# Nanobody mutations against an Armillaria RlpA-like protein

The target is an RlpA-like protein double-psi beta-barrel domain-containing protein from Armillaria.

Target sequence: MVSLKHYALSVALLSAVMINAFTGPSTFYTPYGFVPGACGVIAESDGVSLSISLYDSSAHCGESIQVQYNGRTITVKVADECTSCAANGIELAADAFQQLDSLNKGIIPVTWNYV

Starting nanobody binder, numbered sequentially along the chain: EVQLVESGGGLVQAGDSLRLSCTASGRIVDRANIAWFRQAPGKEREFVSVINAKYGLRDYADSVRGRFSISADSAKNTVYLQMNSLKPEDTAVYYCAVDRTGRGPYFRREEDVYHWGQGTQVTVSS

Folding the sequences together gives this model.
């Protein structure tokens, strides 16, 4: 007689996911390796740059985020700070952005979370 | 070290065409953002056009859209600016520039430049 316990666990999991989600614009960058980024690495095809406030003084360098757009989901690694981004903005590597939509869009609204 | 050499500038009349070339010393044209800027006498340097050949991305300032076209020959490590229907307002020194890190989809600001070429003069007489 523990069906109520299974129900409560399911509800808790849904709540945790919703609490951690971020929403904001995503632009893209075209990786090219003259200069390492703020995380000390040259950004790669699966990288993302965070706005200044989201970057939080390298607190998230090397962490992965899961980005969602129109039913598509990708995982990218924080590699840099985006000083030109909006406050909740991110900047995906062009190859990663192309998995969500055409580069011709320039900017897309995304939802993302740390994983 | 990256070097950029512009060529193809000259004196032409309004309505004429001219093609500028930007040749890089390193193999960067097949991957980096490469742009043309221009500076008219007494004015600030302004964005003209940008290309990223790897991703097939091109863009233009509104003042030149439809008249100028940007292209690349990666085998020659060279970017071209075809300038058609030239106007006296197009008179400027034209500079080739490479993006510092590939940050941002719209390489348009002087502070984003890693290296500038020496420039080539284009003069369009009325």
């Amino acid at each position: 007689m523990v069906s109520l316990k299974h129900y409560a666990l399911s509800v808790a999991l849904l709540s945790a996911v919703m609490i951690n989600a971020f929403t904001g614009p995503s632009t893209f960058y075209t990786p090219y390796g003259f200069v390492p980024g703020a995380c000390g690495v040259i950004a790669e095809s699966d990288g993302v740059s965070l706005s200044i406030s989201l970057y939080d003084s390298s607190a998230h360098c090397g962490e992965s985020i899961q980005v969602q757009y129109n039913g598509r989901t990708i995982t990218v690694k924080v590699a840099d700070e985006c000083t030109s981004c909006a406050a909740n903005g991110i900047e995906l590597a062009a190859d990663a952005f192309q998995q969500l939509d055409s580069l011709n869009k320039g900017i897309i609204p995304v939802t993302w979370n740390y994983v | 070290e990256v070097q950029l050499v512009e060529s193809g500038g000259g004196l032409v009349q309004a309505g004429d065409s001219l093609r500028l070339s930007c040749t890089a010393s390193g193999r960067i044209v097949d991957r980096a953002n490469i742009a043309w800027f221009r500076q008219a006498p007494g004015k600030e340097r302004e964005f003209v056009s940008v290309i990223n050949a790897k991703y097939g991305l091109r863009d233009y300032a509104d003042s030149v859209r439809g008249r100028f076209s940007i292209s690349a020959d990666s085998a020659k490590n060279t970017v071209y600016l075809q300038m058609n229907s030239l106007k006296p307002e197009d008179t400027a020194v034209y500079y080739c520039a490479v993006d510092r890190t590939g940050r941002g989809p719209y390489f348009r600001r002087e502070e984003d430049v890693y290296h500038w070429g020496q420039g080539t003069q284009v003069t369009v007489s009325s």

All structures and binding effects described here are computed predictions, not measurements.

## Design 1: G to T at position 102, G to L at 104, Y to F at 114

Problem: The starting binder is the reference. In CDR3, G102 forms a backbone hydrogen bond with target T30, G104 grazes target F28, and Y114 rests against target F34. What happens when all three change?

Solution: The combination is predicted to be damaging. No reliable pose emerges. Replacing glycines may crowd or stiffen the loop, but no single mutation can be blamed.

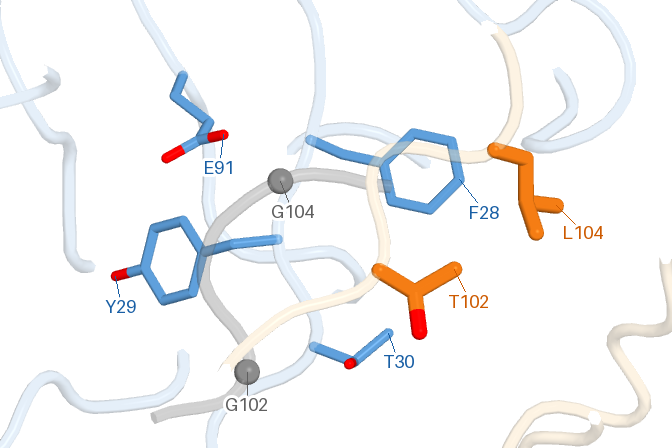
Mutations at 102 and 104, laid onto the reference pose near target F28, Y29, T30 and E91, with old side chains gray, new ones orange and target residues blue. These views use one predicted model apiece and draw its polar contacts as dashes; the description keeps to bonds found in a majority of the models.

## Design 2: N to G at position 33

Problem: Binder N33, in CDR1, hydrogen-bonds to target T30. Can its side chain go?

Solution: Removing it is predicted to be damaging, and the binder's placement becomes uncertain. Glycine offers no side-chain hydrogen bond and may loosen CDR1.

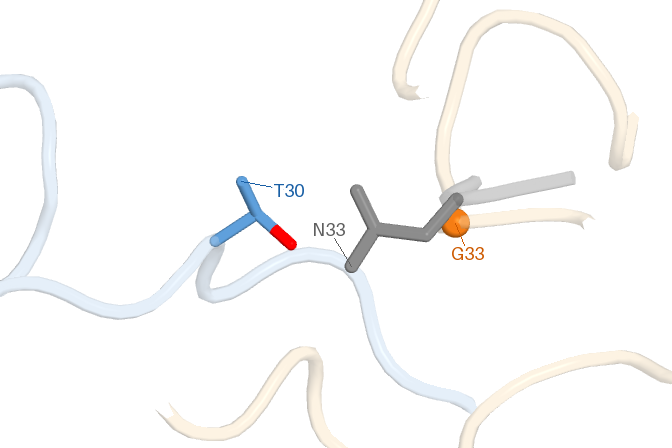
N to G at position 33, beside target T30.

## Design 3: A to L at position 32, N to R at 33, D to M at 99

Problem: In CDR1, A32 touches target Y32 and N33 bonds to target T30, while D99 in CDR3 has no lasting contact. How do these replacements fare?

Solution: Together they are predicted to be severely damaging. No dependable pose results. Arginine may be too bulky beside target T30, though the other mutations could contribute.

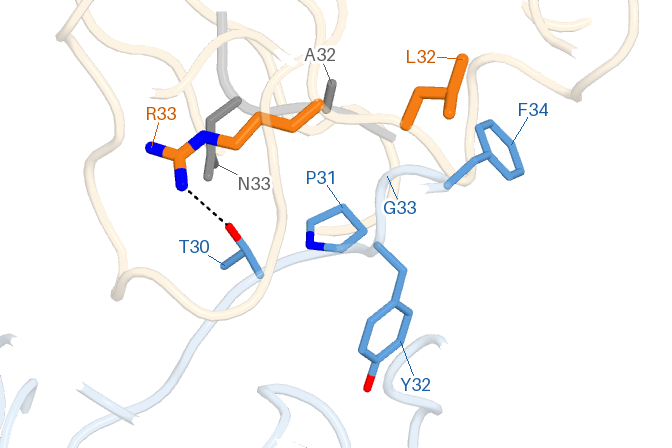
Mutations at 32 and 33, with target T30 through F34.

## Design 4: T to Y at position 101

Problem: Binder T101, in CDR3, only brushes target Y32. What does an aromatic ring do here?

Solution: Tyrosine is predicted to be advantageous, and this design becomes the reference. Y101 lies against target V35. Binder V98 now meets target F34, R100 pairs backbones with that residue, and N33 bonds to the backbone of target T30, although N52 and G102 lose their hydrogen bonds to T30. The ring probably covers the nonpolar valine and helps seat CDR3 along the target loop.

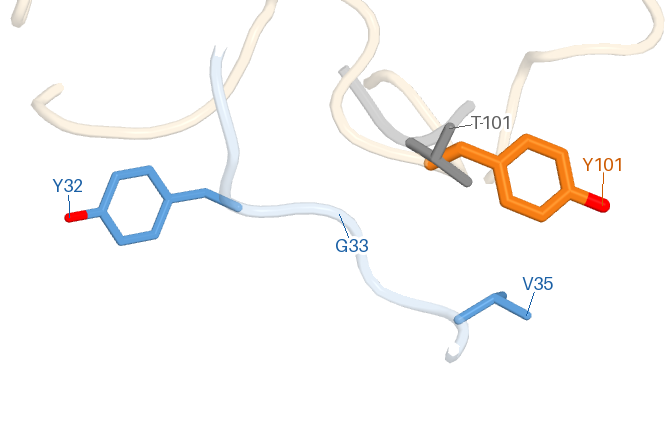
T to Y at position 101, with target Y32, G33 and V35.

## Design 5: V to L at position 29, A to H at 32, P to K at 105

Problem: In CDR1, V29 has no steady contact and A32 skims target Y32. In CDR3, P105 leans on target F28. What follows from replacing them?

Solution: The set is predicted to be tolerated, with about the same result, so the reference stays. Binder H32 bonds to the backbone of target Y32 and nestles against Y32 and F34. However, L29 adds no contact, K105 only grazes the target, and N33 loses its bond to the target T30 backbone. Gains and losses may cancel.

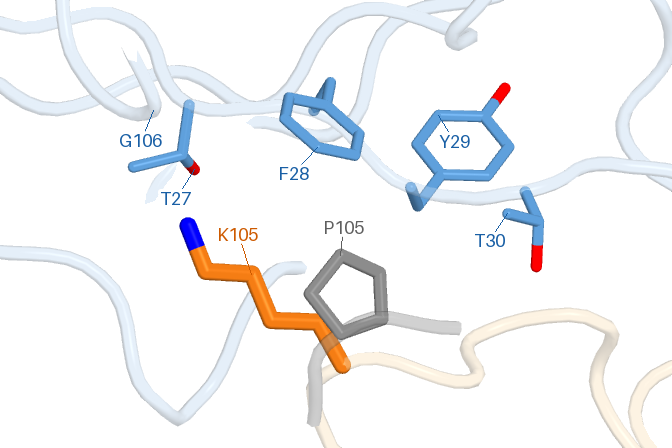
P to K at position 105, with target T27 through T30 and G106.

## Design 6: Y to R at position 114

Problem: Binder Y114, in CDR3, sits against target F34 and V35. How does a charged side chain compare?

Solution: Arginine is predicted to be severely damaging. It still reaches both residues, and binder G102 regains its bond to target T30. But R100 loses its backbone bonds to target F34 and V35, and N33 its bond to the T30 backbone. A flexible, charged group probably supports this hydrophobic patch less well than a ring.

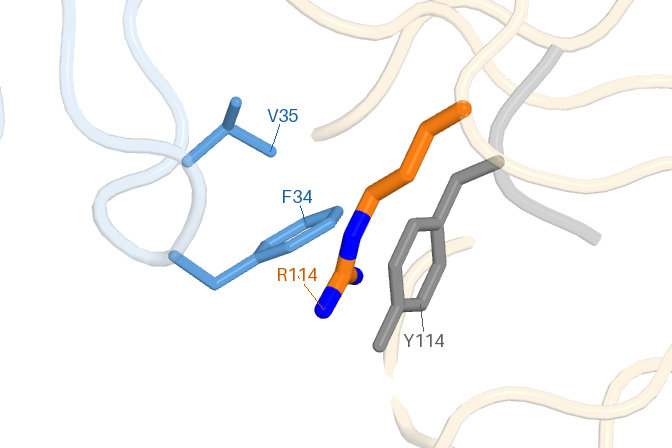
Y to R at position 114, with target F34 and V35.

## Design 7: Y to T at position 55

Problem: Binder Y55, in CDR2, contacts target T30, P31, A94, D95 and L103, and hydrogen-bonds to D95. Does a smaller hydroxyl-bearing residue serve?

Solution: The prediction is severely damaging, with no trustworthy pose. Threonine is probably too short to bridge the target's loop and helices or reach D95.

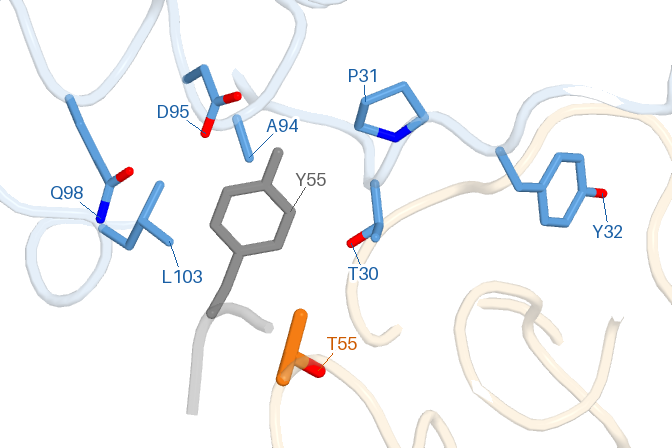
Y to T at position 55, with target residues including T30, A94, D95 and L103.

## Design 8: N to D at position 33

Problem: Binder N33 now hydrogen-bonds to target T30, including its backbone. What does a similarly shaped acid do?

Solution: Aspartate is predicted to be severely damaging, and no convincing pose forms. It cannot donate a side-chain hydrogen bond and may bury an unpaired charge.

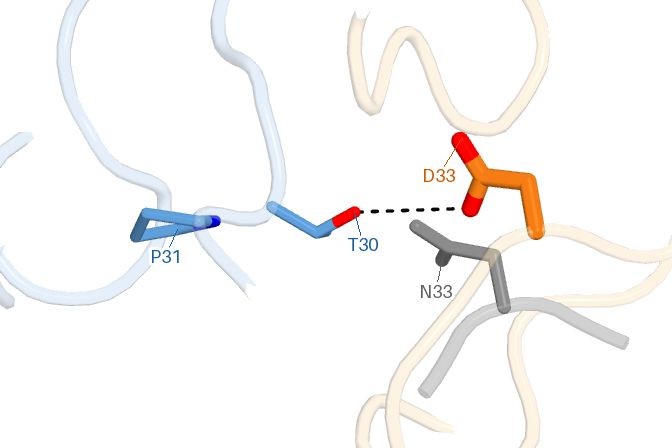
N to D at position 33, with target T30 and P31.

## Design 9: N to G at position 33

Problem: Binder N33 bonds to target T30. How does glycine fare now that Y101 is present?

Solution: Here the mutation is predicted to be severely damaging, again leaving the pose unresolved. Y101 apparently cannot compensate for the missing polar side chain.

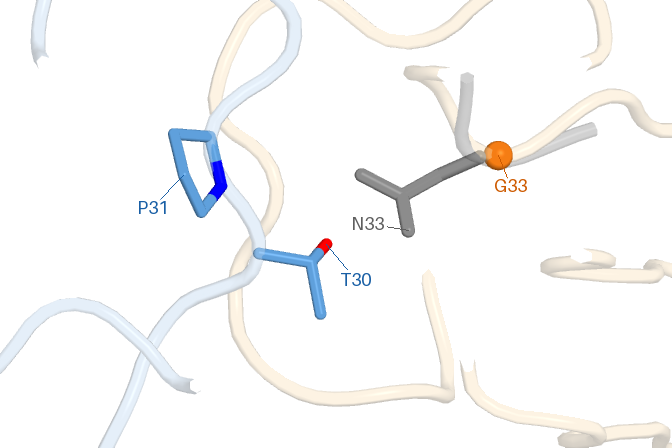
N to G at position 33, with target T30 and P31.

## Design 10: A to H at position 32, N to S at 33, P to K at 105

Problem: Binder A32 brushes target Y32, N33 bonds to target T30, and P105 rests on target F28. What does this combination do?

Solution: It is predicted to be advantageous, and all three mutations enter the new reference. H32 bonds to the target Y32 backbone and touches F34. S33 only grazes target T30, and K105 has no steady contact. Binder G102 regains bonding to T30, while N52 loses contact with it and R100 loses its backbone bond to target V35.

Design 5 shares H32 and K105 but has L29 and N33, so serine may help, though its effect is not isolated. The asparagine's bonds are evidently dispensable here: a small, neutral, polar residue may suffice.

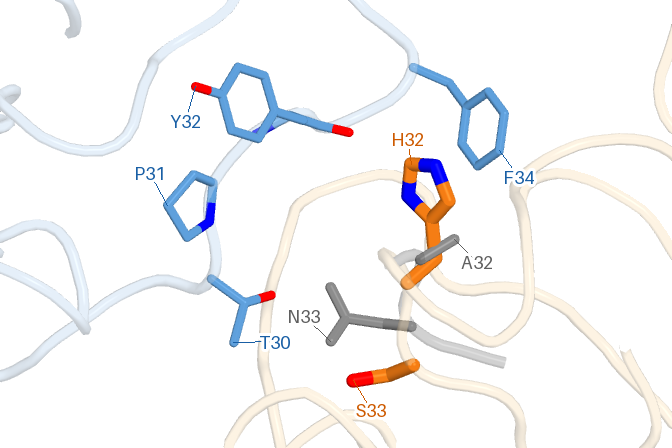
Mutations at 32 and 33, with target T30, P31, Y32 and F34.

## Design 11: R to K at position 31, Y to H at 55, R to Y at 100

Problem: Binder R31 in CDR1 skims target P31, and Y55 spans target T30, P31, A94, D95 and L103. R100 in CDR3 pairs backbones with target F34 and touches V35. How do the replacements fare?

Solution: Severely damaging is the prediction, and no reliable pose remains. Histidine may lack tyrosine's reach to target D95, consistent with design 7, but the three effects cannot be separated.

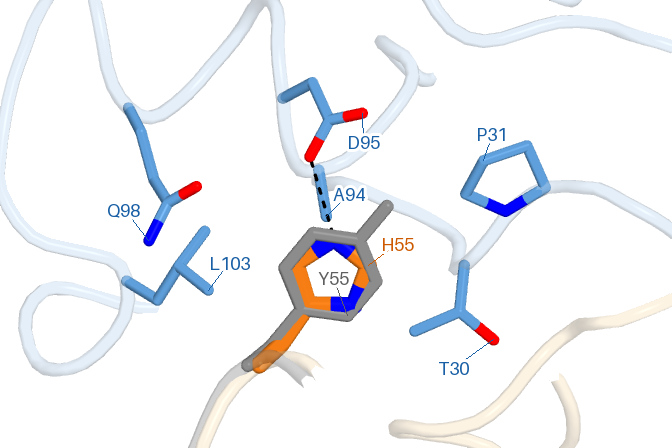
Y to H at position 55, with target residues including T30, A94, D95 and L103.

## Design 12: R to T at position 58

Problem: Binder R58, in CDR2, makes no lasting target contact. Does changing it matter?

Solution: Threonine is predicted to be advantageous and joins the reference. It makes no steady contact either, so contacts do not explain the gain. Its preference for extended backbone conformations might steady CDR2.

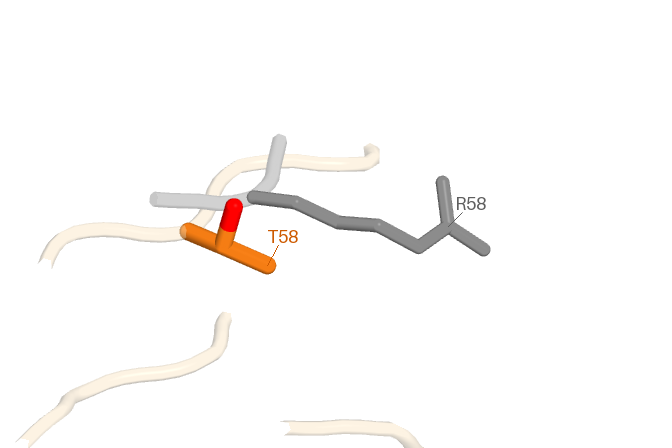
R to T at position 58, with no target residue close enough to draw.

## Design 13: R to W at position 27, D to E at 99, G to Y at 104

Problem: Binder R27 in CDR1 has no steady contact, D99 brushes target G33 and F34, and G104 now pairs backbones with target T30. What do these mutations change?

Solution: The trio is predicted to be damaging. W27 finds no partner, E99 contacts the target only lightly, and Y104 lacks the backbone bond. Binder Y106 gains contact with target S84, while H32 no longer rests against target Y32. As in design 1, bulk at 104 may hinder close backbone approach, though neither design isolates it.

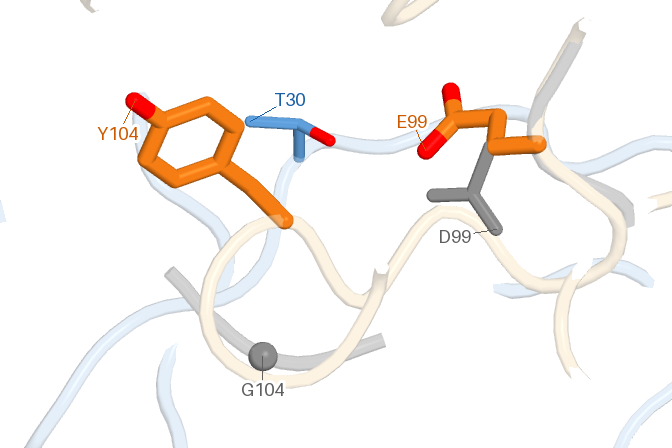
Mutations at 104 and 99 near target T30, with the reference binder laid onto the new pose.

## Design 14: H to I at position 32

Problem: Binder H32 bonds to the backbone of target Y32 and lies against Y32 and F34. What does a purely hydrophobic residue do?

Solution: Isoleucine is predicted to be severely damaging. It retains only the target F34 contact, while binder I28 loses F34 and R31 loses target Y32. Its branched shape may displace CDR1, and it cannot supply histidine's hydrogen bond.

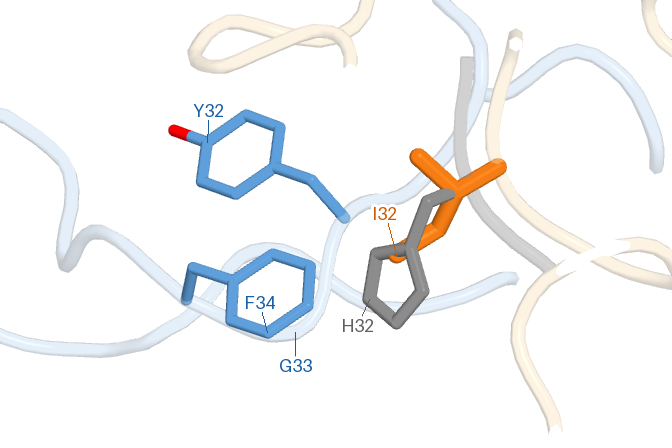
H to I at position 32, with target Y32, G33 and F34.

## Design 15: I to T at position 28

Problem: Binder I28, in CDR1, presses against target F34. How does a smaller, polar residue compare?

Solution: This mutation is predicted to be damaging. T28 makes no steady contact, and binder H32 stops resting against target Y32. Threonine probably covers the phenylalanine ring less well.

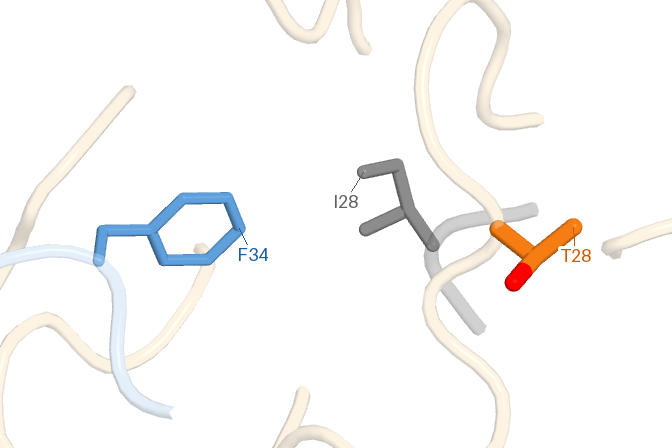
I to T at position 28, beside target F34.

## What the predictions favor

Design 12 is best overall, carrying H32, S33, T58, Y101 and K105. It is predicted to be highly advantageous over the start, with moderate confidence in its interface.

Final sequence: EVQLVESGGGLVQAGDSLRLSCTASGRIVDRHSIAWFRQAPGKEREFVSVINAKYGLTDYADSVRGRFSISADSAKNTVYLQMNSLKPEDTAVYYCAVDRYGRGKYFRREEDVYHWGQGTQVTVSS

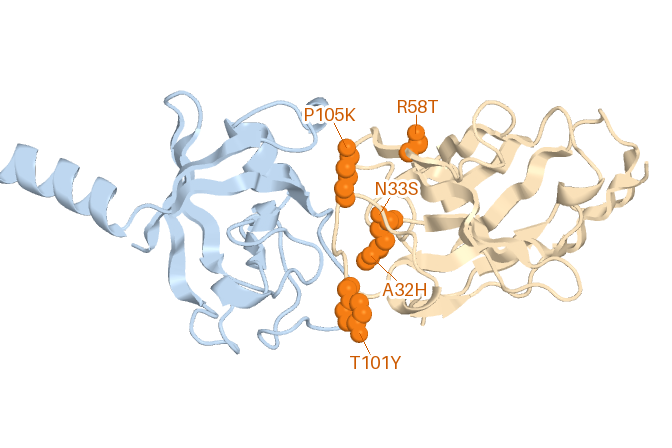
The final complex, with target pale blue, binder pale orange and mutated side chains as orange spheres.

The predictions favor hydrophobic and aromatic cover for target F34 and V35, supplied by binder V2, I28, V98, Y101 and Y114. They also favor rings that can hydrogen-bond: binder H32 at the target Y32 backbone, and Y55 reaching target D95. Position 33 appears to suit a neutral, polar residue, and threonine is preferred to arginine at 58.

In the final model, binder R100, G104 and K105 pair backbones with the target stretch from F28 to V35, and R103 forms a salt bridge with target D80.

The predictions argue against glycine or charge at binder position 33, isoleucine at 32, threonine at 28, arginine at 114 and a shorter side chain at 55. More tentatively, they discourage bulk at 104.